# Mutating a nanobody against acyl carrier protein

The target is acyl carrier protein from Enterobacterales.

Target sequence: MNVKAIIARFLNEEFAPDIQPEEFDENMNLVDFGIIDSLGVLKLVAWLESDFGIVVQPEELNVDQFSSLGAIAGFVDGKLKLTMNT

Starting nanobody, numbered sequentially along the chain: QVQLAETGGGLVQPGGARTLSCAASESKFKRIILGWYRQAPGKPRELVAEINVNGRTTYGDSLKGRFTISRDNAANTVNLQMNNLAPEDTALYYCNAKVAYRGRPYDYWGQGTQVTVSS

Co-folded model of the target and the binder:
Amino acid sequence: MNVKAIIARFLNEEFAPDIQPEEFDENMNLVDFGIIDSLGVLKLVAWLESDFGIVVQPEELNVDQFSSLGAIAGFVDGKLKLTMNT
Amino acid sequence: QVQLAETGGGLVQPGGARTLSCAASESKFKRIILGWYRQAPGKPRELVAEINVNGRTTYGDSLKGRFTISRDNAANTVNLQMNNLAPEDTALYYCNAKVAYRGRPYDYWGQGTQVTVSS
């Protein structure tokens, strides 16, 4: 499963139809450039929980964690590996 | 392409105030982070202030709350209000635009406008 590609499709579909999923620079700040706002972060987190079957703890909700495609994918990858081992 | 035009530089007395303005000409991009950087002689260029699309601001560490950035998103213009200016604020002030284009960030720079603080 390519977590980054799945998230990039969601970003294209929900927030940036003008940016194709494969065009996202993974280090580009999505919040600073206005691709997602604070409400959009909440929508993203809810979708991540539903689509990947992960749980995001309240202390994990911070702007830096969800500010780029690379950071979001790394967070999800970490969660998926943790559930695999426990 | 983004072209940046700075205005408002010049000579100012210590304790004075000045407003710098910058317009992003011929820009059709809506995802633009605007900011001001400065470079004093013999020093590296440093962040003064930056304002993102949502109005969130970031200020350089050395400004002590004396500077305020603002923007007009419809016009893609950015202003820097500088108060209580001191000789250490003497520098060439550059307008900066960071543009997200096709999912990638690009930097554009103005020519700079000189601010000189002297008695």

Every structure and every effect on binding described here is a computed prediction, not a measurement.

Trial 1. With the starting nanobody as our template, we make R31S and I33K in CDR1 and R102Y in CDR3. The modelled interface deteriorates sharply. In the template, R31 and R102 form salt bridges with the target's D18 and E23, while I33 rests against its D32 and F33. The variant has no reliable placement. Losing two charge pairs and burying a lysine could each be costly, but we cannot separate them.

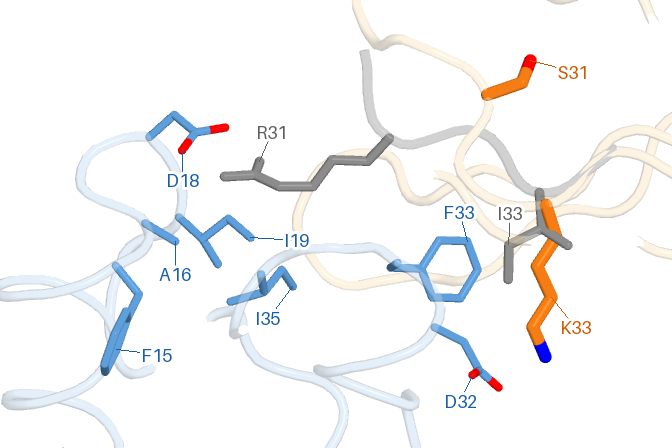
R31S and I33K laid onto the earlier pose near target D18, D32, F33 and I35, with old side chains gray, new ones orange and target residues blue. In every panel, a dashed line is a polar contact in that particular model; some don't hold up in repeat predictions, and the text doesn't count them.

Trial 2. Next come N52M in CDR2 and G103N in CDR3, and predicted affinity increases. Methionine keeps contact with target D32 but gives up asparagine's hydrogen bond, and position 103 loses its backbone hydrogen bond to target D25. The nanobody shifts: R31, A100 and Y101 gain contacts with the target's G34 backbone, M28 and E23 respectively, while R102 loses its salt bridge. The benefit may lie in this repositioning. Both mutations enter the template.

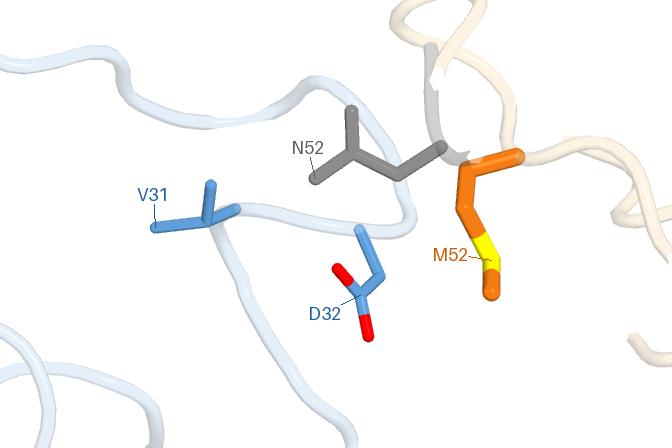
N52M beside target V31 and D32.

Trial 3. Y101H, in CDR3, is predicted to be very damaging. Tyrosine lies against target E23, whereas histidine only grazes it, and the binder's Y106 also comes away from target F33. Perhaps the larger ring helps to seat the whole loop. We keep the tyrosine.

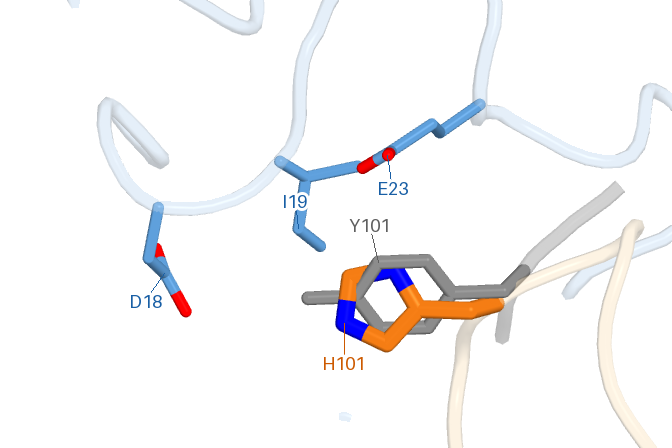
Y101H with target D18, I19 and E23.

Trial 4. With R102P, one step along the loop, the nanobody is predicted to bind more weakly. Arginine touches target E23 and shares a backbone hydrogen bond with it; proline touches target D25 instead. Proline has no amide hydrogen and restricts the backbone, either of which could explain the lost bond. The template stands.

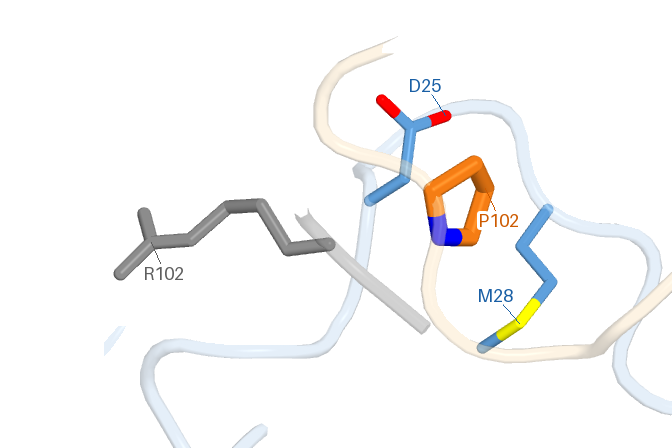
R102P near target D25 and M28, with the old binder laid onto the new pose.

Trial 5. We turn to CDR2 with N54H, and predicted affinity decreases. Asparagine hydrogen-bonds to the backbone of target V31, but histidine finds no lasting partner. The compact amide probably suits this backbone better than a ring does, so N54 stays.

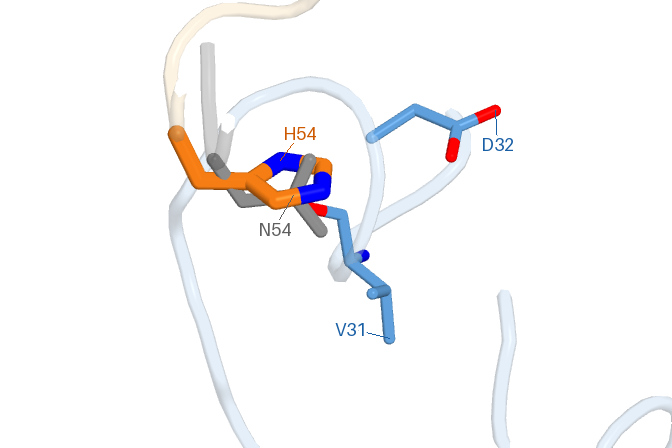
N54H beside target V31 and D32.

Trial 6. Here V53Y in CDR2 joins K98V and Y106V in CDR3, and the modelled interface deteriorates greatly. All three original residues meet target F33, though K98 only lightly, and V53 also makes a backbone hydrogen bond to target D32. The variant cannot be placed with confidence. Crowding at 53 and thinner cover over F33 are both plausible causes, and we keep none of the three.

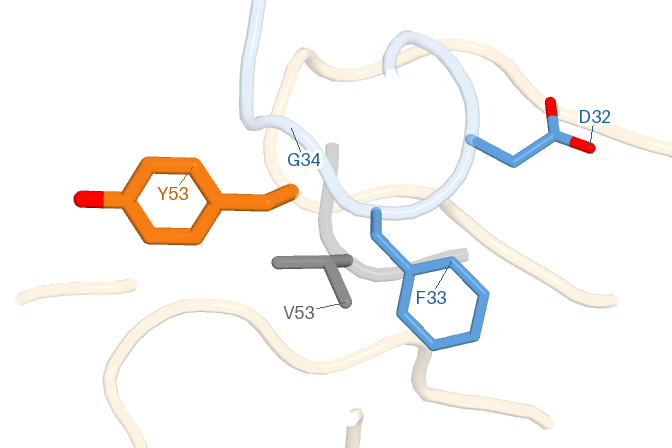
V53Y with target D32, F33 and G34.

Trial 7. V53A on its own is predicted to be advantageous. Alanine preserves the backbone bond to target D32 and the contact with F33, but no longer touches G34. Elsewhere, the binder's R31 gains target I19 and its Y101 leaves target E23. Since the hydrogen bond needs only the main chain, a smaller side chain may let the surfaces settle more comfortably. This becomes the template.

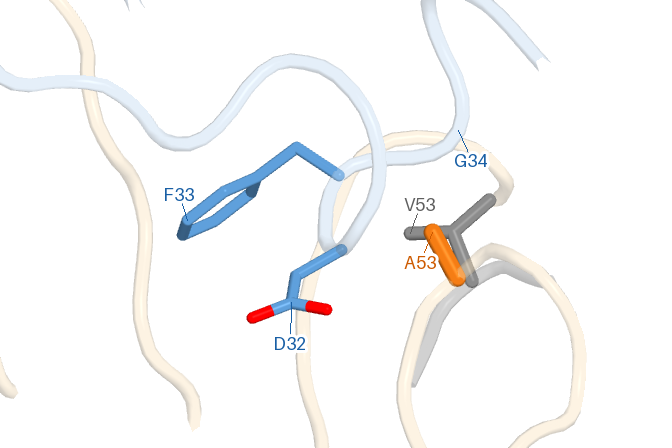
V53A with target D32, F33 and G34.

Trial 8. Now we try N54R, and predicted affinity decreases steeply. Arginine trades the hydrogen bond to target V31 for one to the G34 backbone, against which it also lies. Over in CDR3, R102 loses touch with target F24 and D25. The long side chain may make its new bond at the expense of the fit elsewhere. Again we retain asparagine.

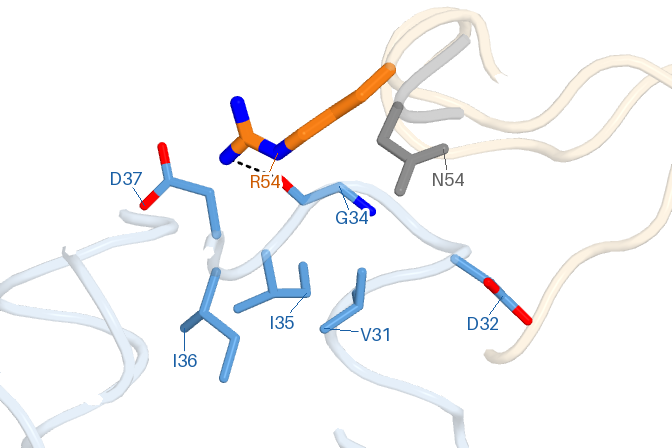
N54R among target V31, D32, G34 and I35.

Trial 9. The combination of R56T in CDR2 with A100D and Y101F in CDR3 is predicted to be severely damaging. In the template, R56 forms a salt bridge with target D32, A100 sits against target M28 and F33, and Y101 touches target I19. No dependable pose emerges for the variant. Removing a charge pair and pressing a carboxylate into a hydrophobic patch both look unfavorable, although neither is tested alone. We discard the set.

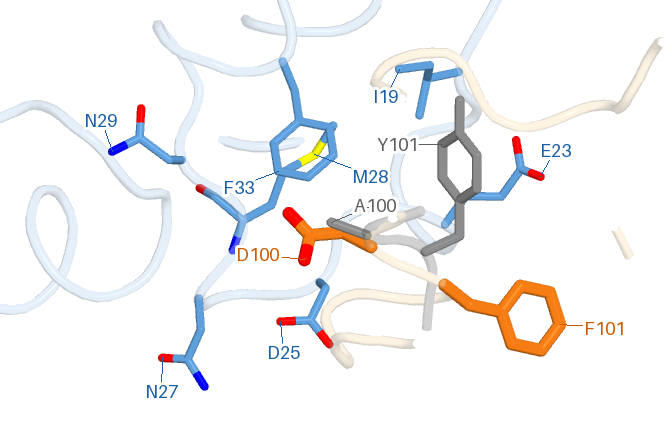
Y101F and A100D laid onto the earlier pose, near target I19, E23, M28 and F33.

Trial 10. With K28L in CDR1, the reversion M52N and A100L, the modelled interface deteriorates. The binder's K28 loses a salt bridge to target E23 and a hydrogen bond to the D18 backbone. N52 regains its hydrogen bond to target D32, and L100 reaches target I35 as well as M28 and F33. The pose shifts, taking R31 away from target I19 and G34. These losses seem to outweigh the gains, and the template is unchanged.

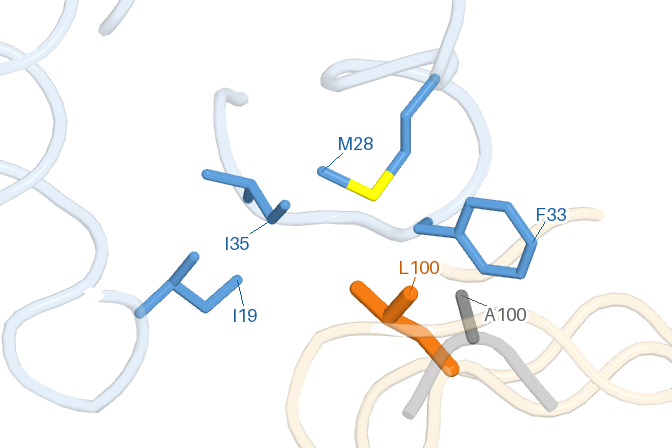
A100L near target M28, F33 and I35, with the old binder laid onto the new pose.

Trial 11. The variant carrying R31K, I33L and, in CDR3, V99T is predicted to bind far more weakly. The template's R31 pairs with target D18, lies along I19 and I35, and hydrogen-bonds to the G34 backbone. Its I33 meets target D32 and F33, while V99 just brushes F33. The variant has no trustworthy pose, which suggests that similar charge or size is not enough at one or more of these sites. We keep the originals.

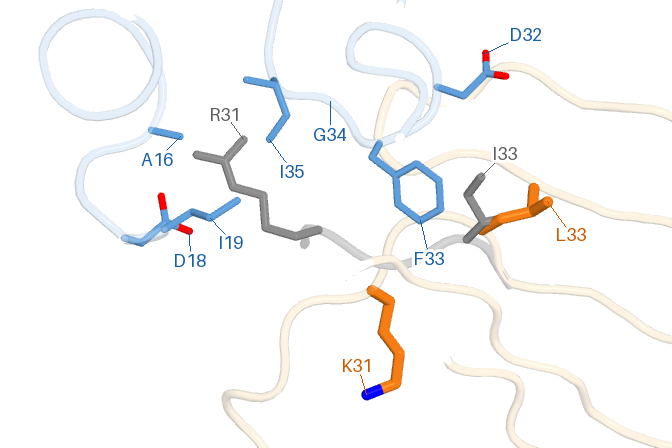
R31K and I33L laid onto the earlier pose, near target D18, I19, F33 and I35.

Trial 12. We pair N54R with A100V, and predicted affinity decreases drastically. The template uses these positions to bond to the target's V31 backbone and to touch its M28 and F33, but the variant has no convincing placement. N54R is already harmful alone, so this tells us little about valine. Neither is adopted.

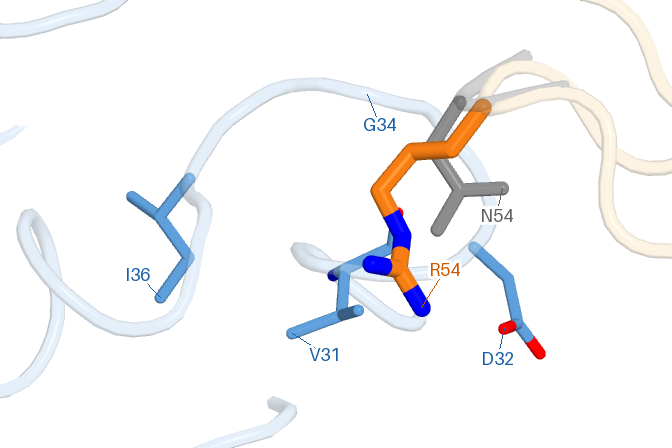
N54R near target V31, D32, G34 and I36.

Trial 13. A100V by itself is predicted to be highly damaging. Alanine fits against target M28 and F33; with valine, the nanobody cannot be reliably positioned. The contacts offer no explanation, and size alone seems unlikely, since leucine finds room in trial 10. This template keeps its alanine.

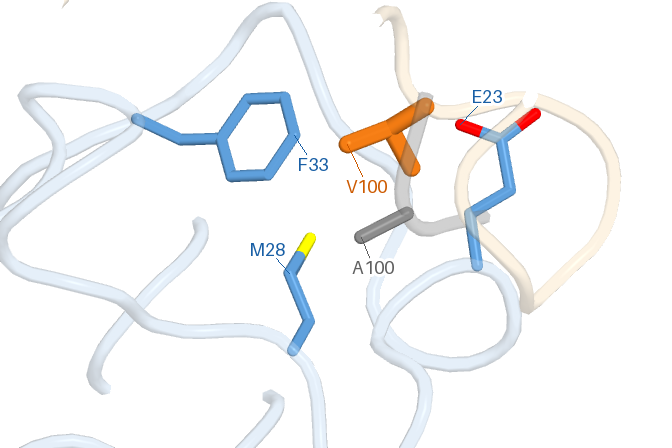
A100V with target E23, M28 and F33.

Trial 14. Under K28R, R56P and R102Y, the modelled interface deteriorates markedly. R28 preserves lysine's bonds to target D18 and E23, but P56 forfeits the salt bridge to target D32. Where R102 runs along target residues E22 to D25, tyrosine holds only the backbone bond to E23. The binder's R31 gains contacts around target F15 and A16, apparently too little to offset two arginines lost from an acidic surface. Nothing is carried forward.

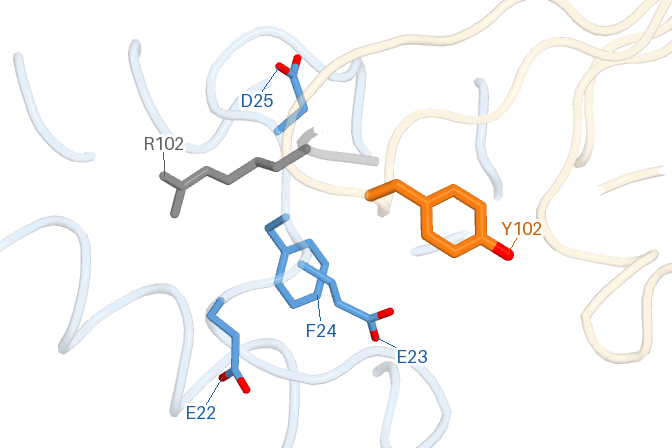
R102Y beside target E22, E23, F24 and D25.

Trial 15. We combine M52K, A100V and the reversion N103G, and the nanobody is predicted to bind more tightly. K52 lies against target D32, without a salt bridge, and V100 sits against target M28 and F33. G103 restores the backbone bond to target D25, R102 again pairs with target E23, and P105 gains target D25 and M28. In exchange, K28 loses its salt bridge and R31 two contacts. Valine fails alone yet fits here, perhaps because glycine lets CDR3 reseat, though lysine may contribute too. All three enter the template.

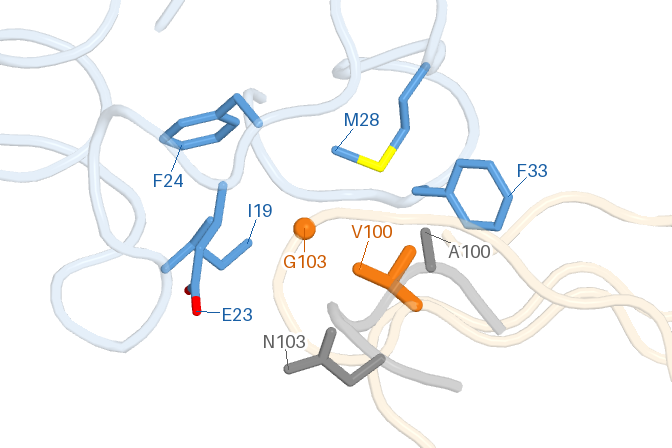
A100V and N103G near target E23, F24, M28 and F33, with the old binder laid onto the new pose.

Trial 16. G103D follows, and predicted affinity decreases sharply. Glycine's backbone bonds to target D25, whereas the aspartate variant has no credible pose. Asparagine is accommodated here in an earlier template, so we might suspect repulsion from the target's nearby acids, or a loop that now depends on glycine's flexibility. Glycine stays.

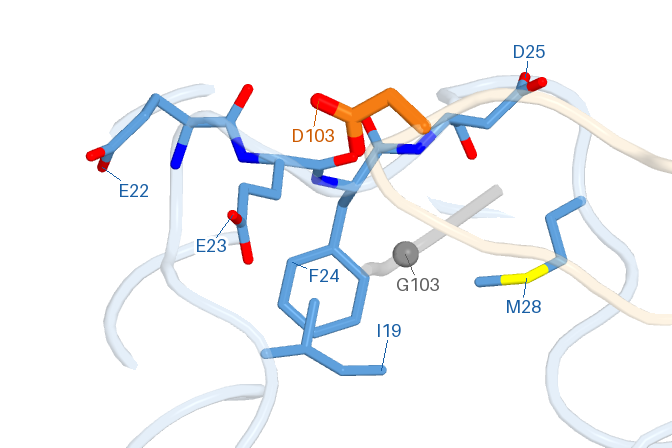
G103D laid onto the earlier pose, near target E22, E23 and D25.

Trial 17. I33L, R56T and the CDR3 mutation P105N are together predicted to be strongly damaging. In the template, I33 and R56 both engage target D32, I33 also touches F33, and P105 spans target D25, M28 and F33. The variant cannot be placed dependably. Poorer hydrophobic packing and the lost salt bridge could both matter, and the template stands.

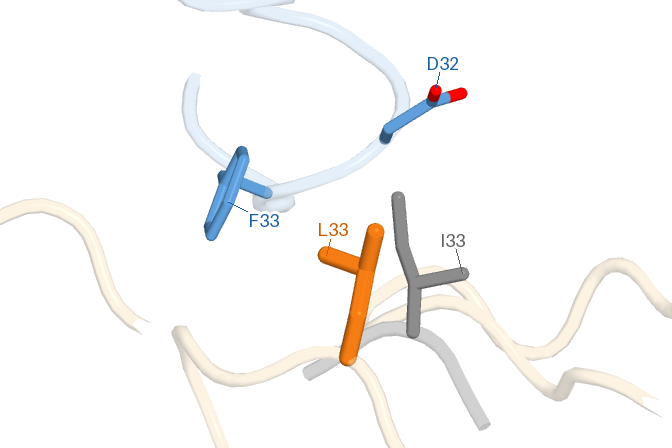
I33L beside target D32 and F33.

The best design is therefore the template from trial 15. It differs from the start by N52K, V53A and A100V, and is predicted to bind far more tightly, with a confidently modelled interface.

Final sequence: QVQLAETGGGLVQPGGARTLSCAASESKFKRIILGWYRQAPGKPRELVAEIKANGRTTYGDSLKGRFTISRDNAANTVNLQMNNLAPEDTALYYCNAKVVYRGRPYDYWGQGTQVTVSS

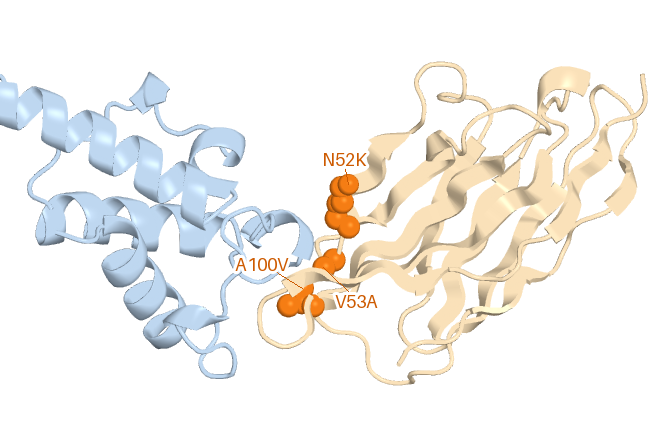
The final complex, with the target pale blue, the binder pale orange and side chains that differ from the start as orange spheres.

So what does this target want? The predictions favor a snug, largely nonpolar cover over its F33 and neighboring M28, supplied by the binder's I33, A53, V100 and P105, with K98 alongside. Around that patch they favor arginines at binder positions 31, 56 and 102, paired with target D18, D32 and E23. They also favor small residues at 53 and 103, whose backbones bond to target D32 and D25.

The predictions argue against histidine or arginine in place of the binder's N54, histidine at 101, proline at 102 and aspartate at 103. Every variant replacing R31, I33 or R56 fares badly, though always alongside other mutations. And valine at 100 is favored only together with K52 and G103, so it is best treated as part of that set.